# A nanobody interface with a CARD domain-containing protein

The target was a CARD domain-containing protein from Candidatus Levybacteria.

Target sequence, possibly a single domain of the protein: MLKHFYSYIVETESIEIELANLDLSEKEKEHLLRLVDSNINHSVVDTILSELCEEDKKEFLKHIKNKNQEKSWKMLYSKIQNAEEKIKKAAEDVKKEILEDIRALKKAK

Starting nanobody, numbered sequentially rather than by an antibody scheme: QVQLQESGGGLVQPGGSLRLSCSASGSGLTFQSMGWYRQALGKQRELVANIFYGGKTNYIDSVKGRFTISRDNAKNMVYLQMNSLKPEDTAVYFCNALAISEIDPFDIDEYWGQGTQVTVSS

In silico complex, binder last:
């Protein structure tokens, strides 16, 4: 998957394993993993932007665009209480929903 | 490349209602957040409401309970239902969106509409 500034605190291996157990083409697996990455990223970005004032939002977007992981985390630690825990929860909530959906597809088979 | 088109502004009496709409277009983009800002004559532009991709909403205090923001992710539309309008709500209302490339999540930018006038007067 893509390497986001938060990737080192969010594991996606569990989703990759569950997808590998489905009878999918490599093209279908790649597509689904891109959707997983996108959904996690939307949830994480929503969480961050909801905690930042307008000026901080602009600066944070600049750090994302420059792919500056160090400045991203430095800002988040200073501006958001429990930033790492909130980001991890935002990602885990999406992972839980995705895993439930995958498991439901397996039962319907 | 992103185009935001507002509609629904106009003249209304105090206590009346208006519904603003904004259509966002752009190939290969996801609209992370969409929302409304307003600027009254001689004042700075201020946030009114925004709604995130996941549906979480945010409002300024002066409009809570009177305004409702919603979005249609499939059509990339955002709406602002404005009820119990007051003269102090008179302003140009601007649609705002954050767009992320579907291919490159680091390609994220803010976009603005041209604005629509809302006037509340008798």
């Amino acid at each position: 998957m893509l390497k986001h500034f938060y990737s080192y605190i969010v594991e996606t291996e569990s989703i990759e394993i569950e997808l590998a157990n489905l009878d999918l083409s490599e093209k279908e697996k790649e597509h689904l993993l891109r959707l997983v990455d996108s959904n996690i990223n939307h949830s994480v970005v929503d969480t961050i932007l909801s905690e930042l004032c307008e000026e901080d939002k602009k600066e944070f977007l600049k750090h994302i665009k420059n792919k500056n992981q160090e400045k991203s985390w430095k800002m988040l630690y200073s501006k958001i209480q429990n930033a790492e825990e909130k980001i991890k929860k935002a990602a885990e909530d999406v992972k839980k929903e995705i895993l439930e959906d995958i498991r439901a597809l397996k039962k319907a088979k | 490349q992103v185009q935001l088109q507002e509609s629904g502004g106009g003249l209304v009496q105090p206590g009346g209602s208006l519904r603003l709409s904004c259509s966002a277009s752009g190939s290969g983009l996801t609209f992370q957040s969409m929302g409304w800002y307003r600027q009254a004559l001689g004042k700075q532009r201020e946030l009114v409401a925004n709604i995130f991709y996941g549906g979480k909403t945010n409002y300024i205090d002066s409009v809570k309970g009177r305004f409702t923001i919603s979005r249609d992710n499939a059509k990339n539309m955002v709406y602002l239902q404005m009820n119990s309008l007051k003269p102090e709500d008179t302003a140009v209302y601007f649609c705002n969106a954050l767009a992320i490339s579907e291919i490159d999540p680091f390609d994220i930018d803010e976009y603005w509409g041209q604005g629509t006038q809302v006037t509340v007067s008798s």

All structures and binding effects described here came from computational prediction, and none was measured in a laboratory.

## The CDR loops and the target's helices

The first trial combined Q32L in the binder's CDR1 with F106L in CDR3, and predicted affinity fell sharply. Q32 had hydrogen-bonded to target H42, including its backbone, and to target D46, while resting against H42 and V45. F106 had lain against target I64 and K67. A leucine side chain can supply neither glutamine's hydrogen bonds nor phenylalanine's broad face, so either loss could have mattered. The variant could not be placed reliably on the target, and the starting nanobody remained the working design.

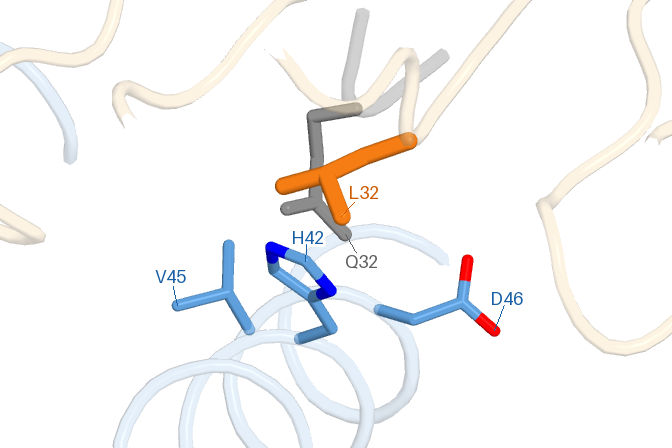
Q32L beside target H42, V45 and D46, with the old side chain in gray, the new one in orange and target residues in blue. In every panel, a dashed line is a polar contact in that particular model; the text follows the consensus of the predictions, so the two can differ.

The second trial, F52Y in CDR2 with L98G in CDR3, was predicted to destabilize the complex severely. Binder F52 had covered target D46, L49 and S50, and binder L98 had met target L61. Tyrosine added a hydroxyl to a packed ring, while glycine removed a hydrophobic side chain altogether. No dependable binding geometry emerged to show which was more costly.

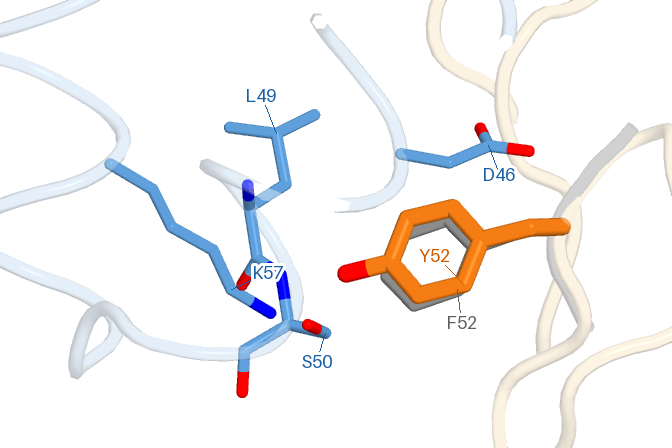
F52Y with target D46, L49, S50 and K57, the variant superimposed on the earlier design's pose.

T30I, in CDR1, was predicted to be harmless but brought no gain, and it was not kept. Isoleucine leaned on target H42 as threonine had, suggesting that this contact did not need the hydroxyl. Elsewhere, a hydrogen bond from binder K56 to target S50 disappeared without evident cost.

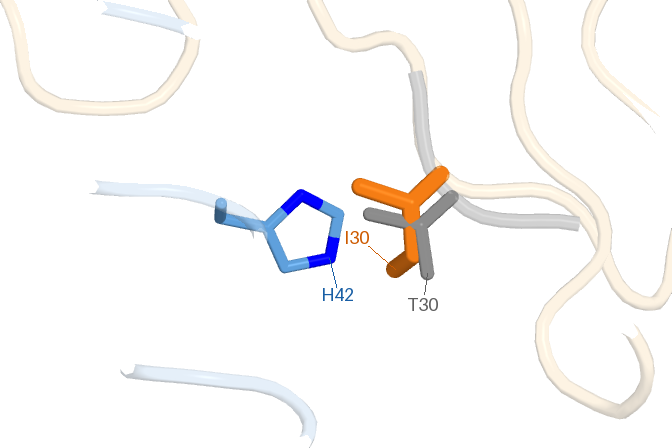
T30I next to target H42.

Pairing the CDR2 mutations N50V and Y53G was predicted to be very harmful. Binder N50 had only grazed target K57, whereas binder Y53 had rested against target H42. Removing the ring, and perhaps loosening the loop with glycine, seemed the likelier cause. However, the variant's placement was uncertain and neither mutation was tested alone.

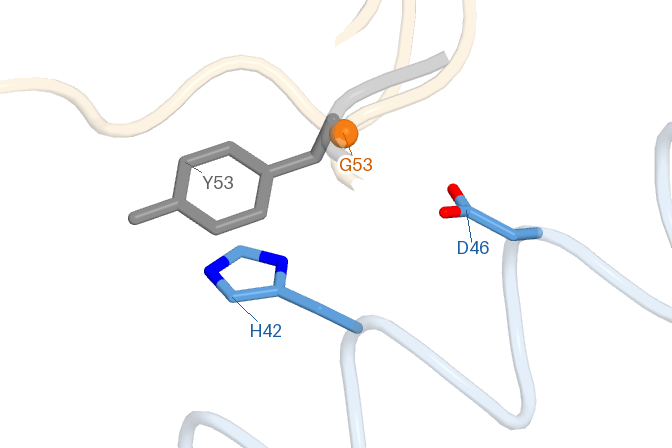
Y53G with target H42 and D46, the variant overlaid on the earlier design's pose.

With I100D and F106Q together in CDR3, predicted affinity dropped steeply. Binder I100 had made only glancing contact with target N41 and H42, while F106 had covered target I64 and K67. Both mutations replaced hydrophobic groups with polar ones, which are costly to withdraw from water unless they find partners. That explanation remained tentative, since the prediction gave no trustworthy arrangement of the complex.

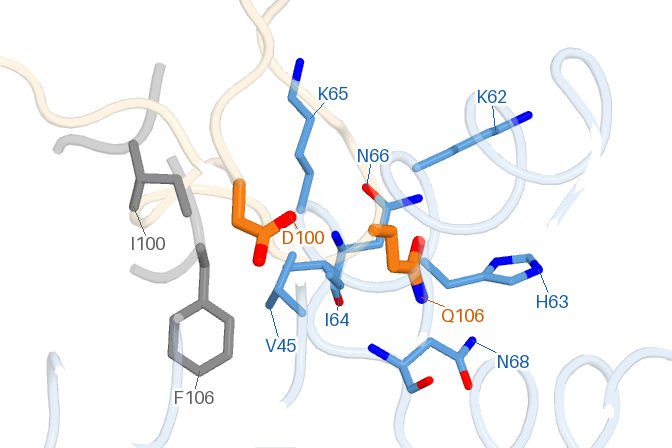
F106Q and I100D with target V45, K62, H63, I64, K65, N66 and N68, the variant superimposed on the earlier design's pose.

## CDR2 and its neighbors

N58K, in CDR2, was predicted to stabilize the complex greatly. The binder's asparagine had made no lasting contact, but the longer lysine reached the backbone of target L52 and formed a hydrogen bond. Binder L47, in the framework, settled against target E54, and the backbone of binder Y53 bonded to target D46. Binder E110 also ceased to sit near the similarly charged target E54.

Reaching the target backbone may have seated the whole nanobody better. The gains apparently outweighed both the new lysine's proximity to the positive target K57 and the loss of the bond between binder K56 and target S50. N58K entered the working design.

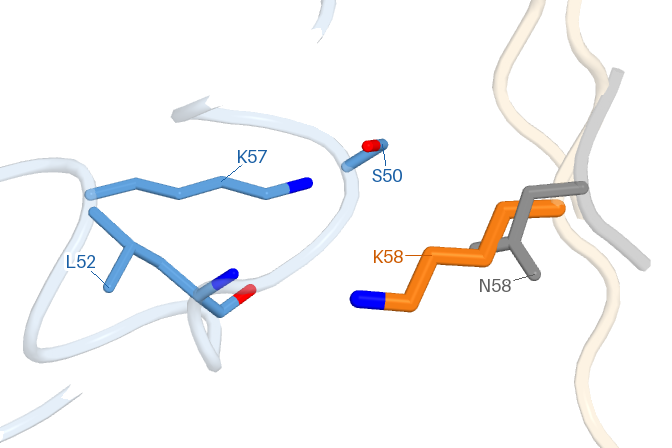
N58K among target S50, L52 and K57.

T30H combined with Y53V was predicted to be strongly destabilizing. Both original binder residues had touched target H42. The new histidine found no steady partner, and valine kept the H42 contact but lost the backbone bond to target D46. Farther away, binder L47, F52 and K58 let go of target E54, L49 and L52, respectively, and binder E110 again approached target E54. New contacts from binder Y37 to target K57 and from binder F106 to target H4 evidently did not compensate. The disturbance could not be assigned to either mutation alone.

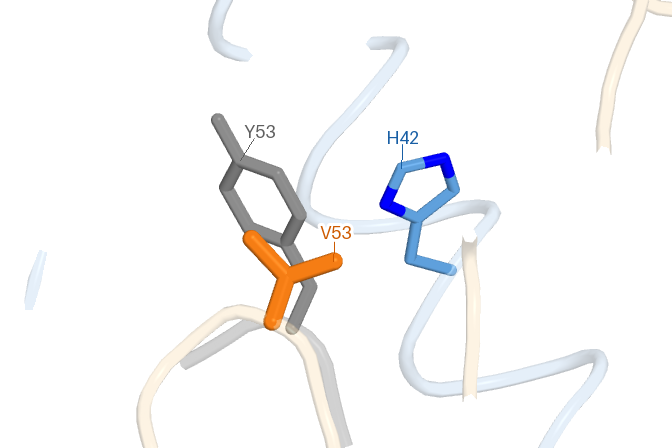
Y53V beside target H42, with the old binder overlaid on the new pose.

The next trial joined L29V in CDR1 to G54Y in CDR2, and predicted affinity rose. Binder position 29 had no steady contact before or after. Binder G54 had offered only a backbone hydrogen bond to target D46. Tyrosine preserved it, packed against target H42 and S43, and added a hydrogen bond to the backbone of target N39. Binder K56 also regained its hold on target S50. Covering unused surface with a ring was the more plausible source of the gain, although a contribution from L29V could not be excluded. Both mutations were carried forward.

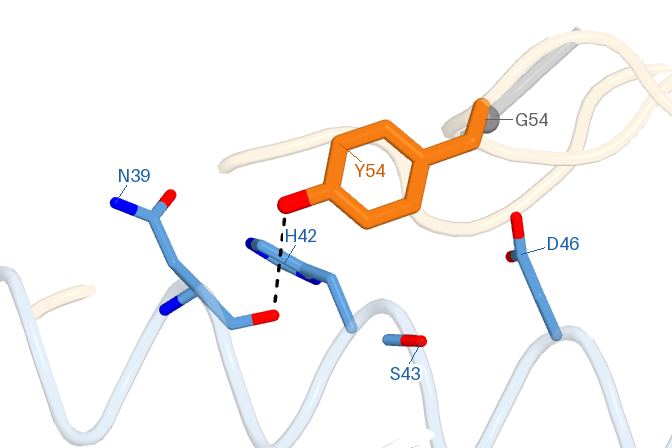
G54Y with target N39, H42, S43 and D46.

## Around target H42 and D46

Y53A alone was predicted to be highly harmful. Alanine still touched target H42 and retained the backbone bond to target D46. Binder Q32 even gained packing against H42, as did binder Y54 against target N39 and V94, although binder L47 parted from target E54. These contacts did not readily explain so large a decline. One possibility was that a methyl group, though still in contact, buried much less of the histidine than an aromatic ring had.

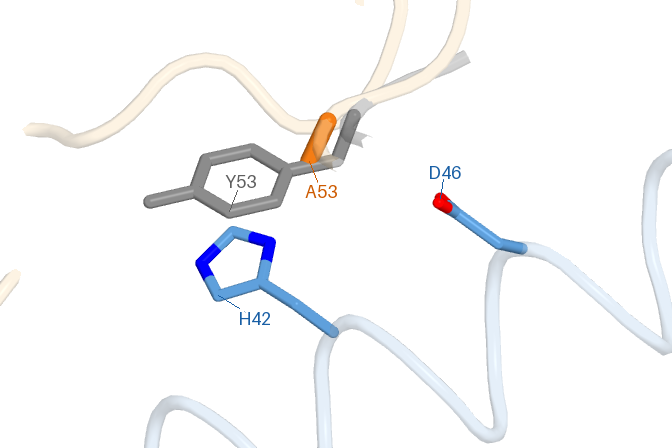
Y53A beside target H42 and D46.

When Y53N was paired with I100D, predicted affinity fell far below that of the working design. Both new side chains hydrogen-bonded to target H42, replacing the tyrosine's packing and the isoleucine's faint contact, and the backbone bond from position 53 to target D46 survived. The binder shifted on the target. Its Q32 exchanged a hydrogen bond to H42 for packing, its Y54 reached target V94, and its D104 formed a salt bridge with target K67 while its D109 lost one with target K65. New polar contacts seemed a poor substitute for the ring, though the two mutations were not separated.

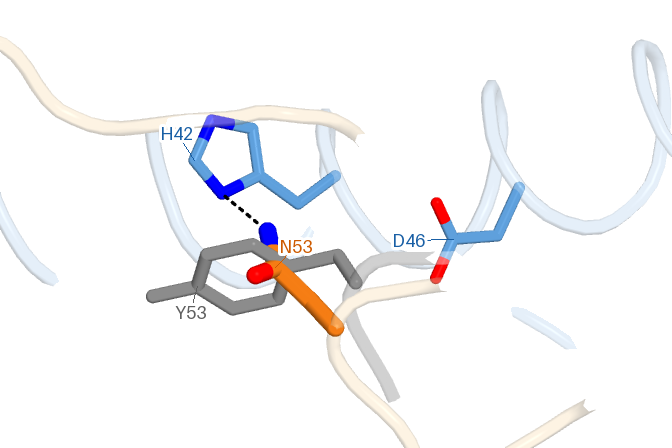
Y53N with target H42 and D46.

Q32V, in CDR1, was predicted to destabilize the complex markedly. Glutamine had linked target H42 and D46 through hydrogen bonds and touched target V45, whereas the short, nonpolar valine merely rested on H42. Binder Y53 lost its packing against that histidine, and binder Y37 and L47 lost theirs against target E54, with only a contact between binder L98 and target L49 in return. The site appeared to need glutamine's reach and its ability to donate and accept hydrogen bonds, consistent with the earlier trial containing Q32L.

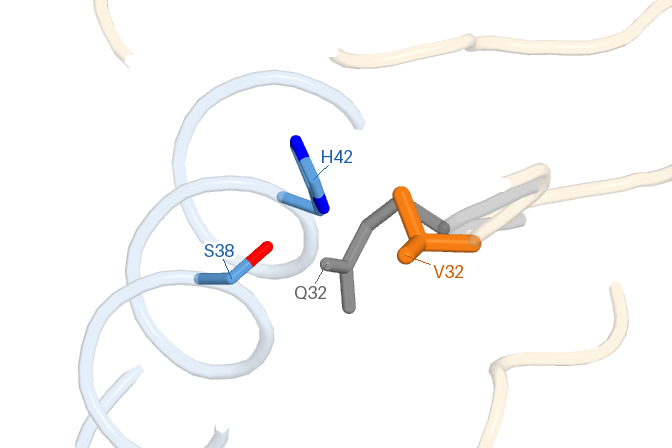
Q32V near target S38 and H42, with the old binder superimposed on the new pose.

## CDR3 and CDR2 across the binding face

D109Y, in CDR3, left predicted affinity essentially unchanged. The binder's aspartate had formed a salt bridge with target K65, and tyrosine made no persistent contact in its place. The bridge may have contributed little overall, as often happens when water can solvate both charges nearly as well as they satisfy each other. The working design kept D109.

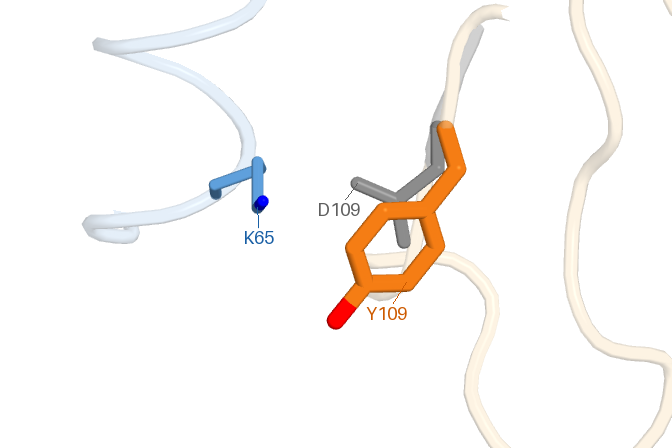
D109Y and target K65.

Y53K together with the reversion K58N was predicted to be severely harmful. These mutations removed both the ring that lay against target H42 and the lysine that reached the backbone of target L52. No reliable placement was obtained, so the new contacts were unknown. The result nevertheless agreed with the single-mutation trials, which had favored tyrosine at binder position 53 and lysine at 58.

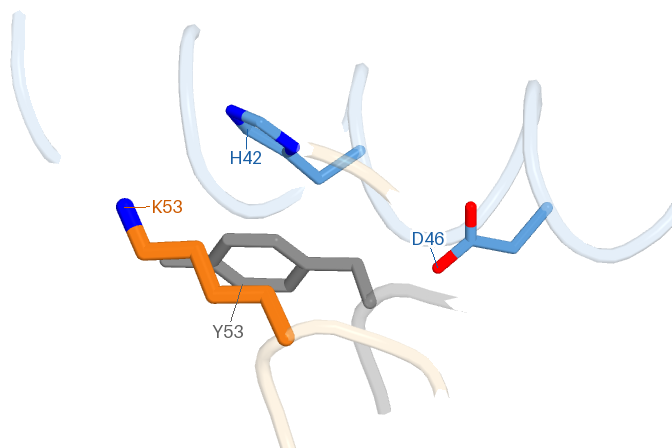
Y53K with target H42 and D46.

L98N, in CDR3, caused a large fall in predicted affinity. Leucine had packed against target L61, while asparagine, similar in size but polar, found no stable partner. Binder Y37 and L47 also lost their packing against target E54, and binder K58 lost its bond to the backbone of target L52. A hydrophobic contact at position 98 therefore seemed to help hold the framework and CDR2 in place as well.

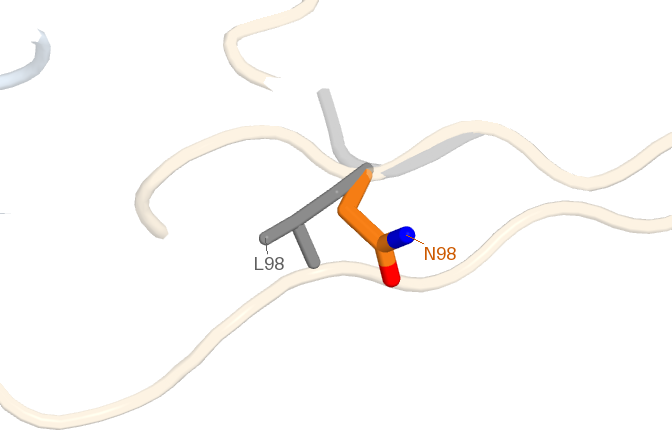
L98N with the old binder overlaid on the new pose and no target residue near enough to be drawn.

L98I and S101D, both in CDR3, were together predicted to be helpful. Isoleucine maintained the contact with target L61 and added one with target L49. Binder position 101 had no steady contact as either serine or aspartate. Meanwhile, binder K58 moved its hydrogen bond from the backbone of target L52 to that of target S50. The differently branched isoleucine probably fitted the two target leucines better, but an indirect effect of S101D remained possible. Both mutations joined the working design.

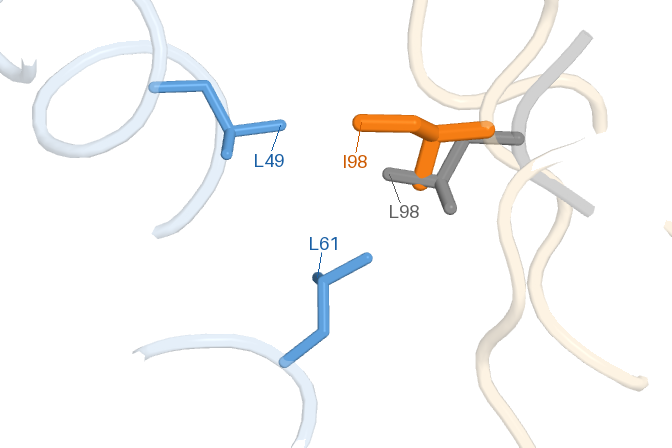
L98I with target L49 and L61.

Combining Y53G in CDR2 with I108V in CDR3 was predicted to destabilize the complex greatly. Valine retained isoleucine's contacts with target L61 and I64, and added packing and a backbone hydrogen bond to target K65. Glycine kept its own backbone bond to target D46 but offered nothing to target H42, and neighboring binder Y54 lost its backbone bond to D46. Binder Q32 gained packing against H42. Given the result for Y53A, the missing ring was the likelier cause, and the effect of I108V itself stayed unresolved.

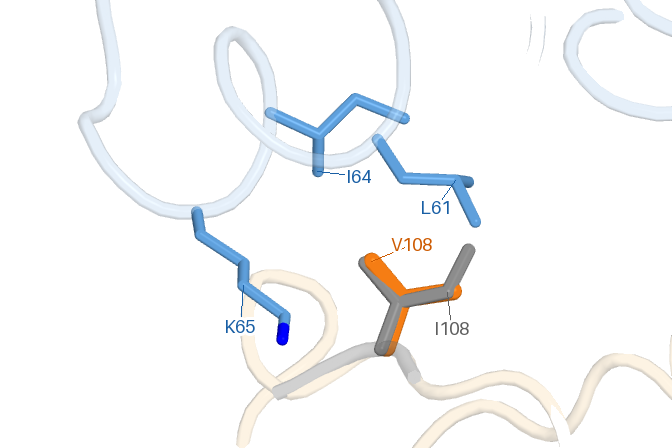
I108V among target L61, I64 and K65.

D109E was predicted to be harmless, with no advantage, and was not adopted. The binder's glutamate, one methylene longer than aspartate, preserved the salt bridge to target K65. Since neither lengthening the acid nor replacing it with tyrosine had mattered appreciably, this position appeared tolerant.

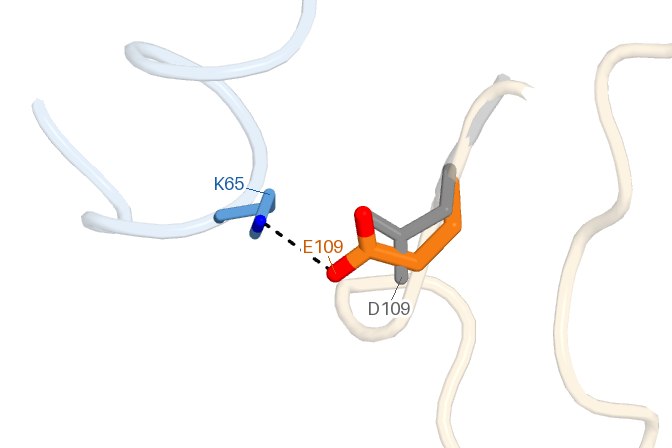
D109E beside target K65.

With F52R in CDR2 and I100L in CDR3, predicted affinity fell heavily. Binder F52 had spread across target D46, L49 and S50, while I100 had only brushed target N41 and H42. Arginine could in principle pair with D46, but it would also bring a charge against the hydrophobic L49. That made F52R the more suspect mutation, although the variant had no credible binding geometry to confirm it. Neither mutation was retained.

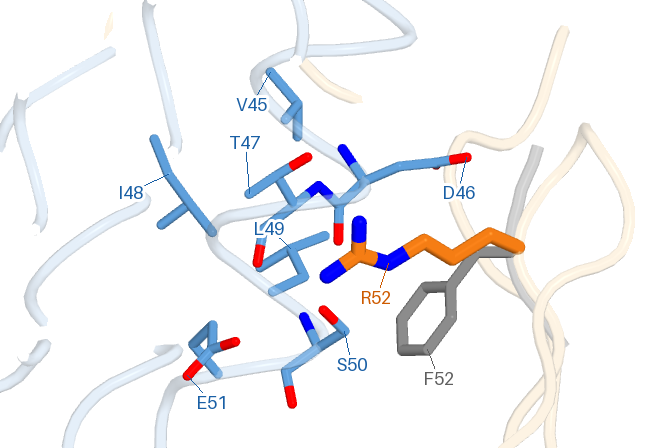
F52R with target V45 through E51, the variant superimposed on the earlier design's pose.

## The interface as a whole

The best design overall carried L29V, G54Y, N58K, L98I and S101D. Its interface was modelled with confidence, and its predicted affinity was far above that of the starting nanobody.

Final sequence: QVQLQESGGGLVQPGGSLRLSCSASGSGVTFQSMGWYRQALGKQRELVANIFYYGKTKYIDSVKGRFTISRDNAKNMVYLQMNSLKPEDTAVYFCNAIAIDEIDPFDIDEYWGQGTQVTVSS

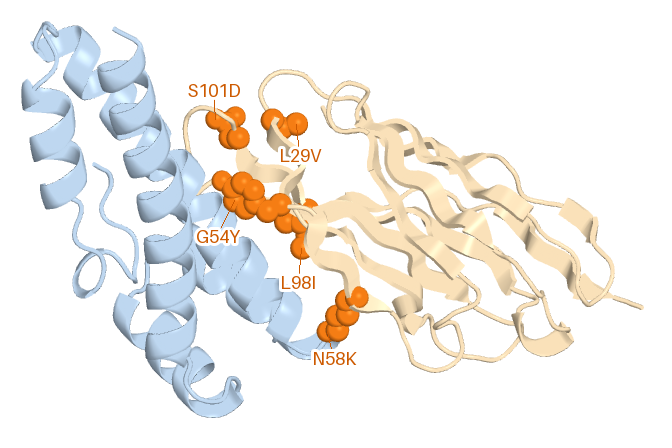
The whole final complex, with the target in pale blue, the binder in pale orange and side chains that differ from the start as orange spheres.

Around target H42 and D46, the predictions favored a hydrogen-bonding glutamine at binder position 32 and an aromatic cluster of F52, Y53 and Y54. They also favored a lysine at binder position 58, long enough to reach the target backbone, and a branched hydrophobic residue at 98 facing target L49 and L61. Single mutations supported the choices at 32, 53 and 58 and the need for hydrophobicity at 98. The case for F52, Y54, F106 and isoleucine over leucine at 98 rested on paired mutations.

The favored arrangement also kept binder Y37 and L47 against target E54, binder F106 against target I64 and K67, and binder I108 against target L61 and I64. Binder position 109 tolerated both substitutions tried, and position 30 accepted isoleucine. The predictions argued against replacing the ring at 53, making 32 nonpolar, or putting small or polar side chains at the main hydrophobic contacts, even where a new hydrogen bond appeared in exchange.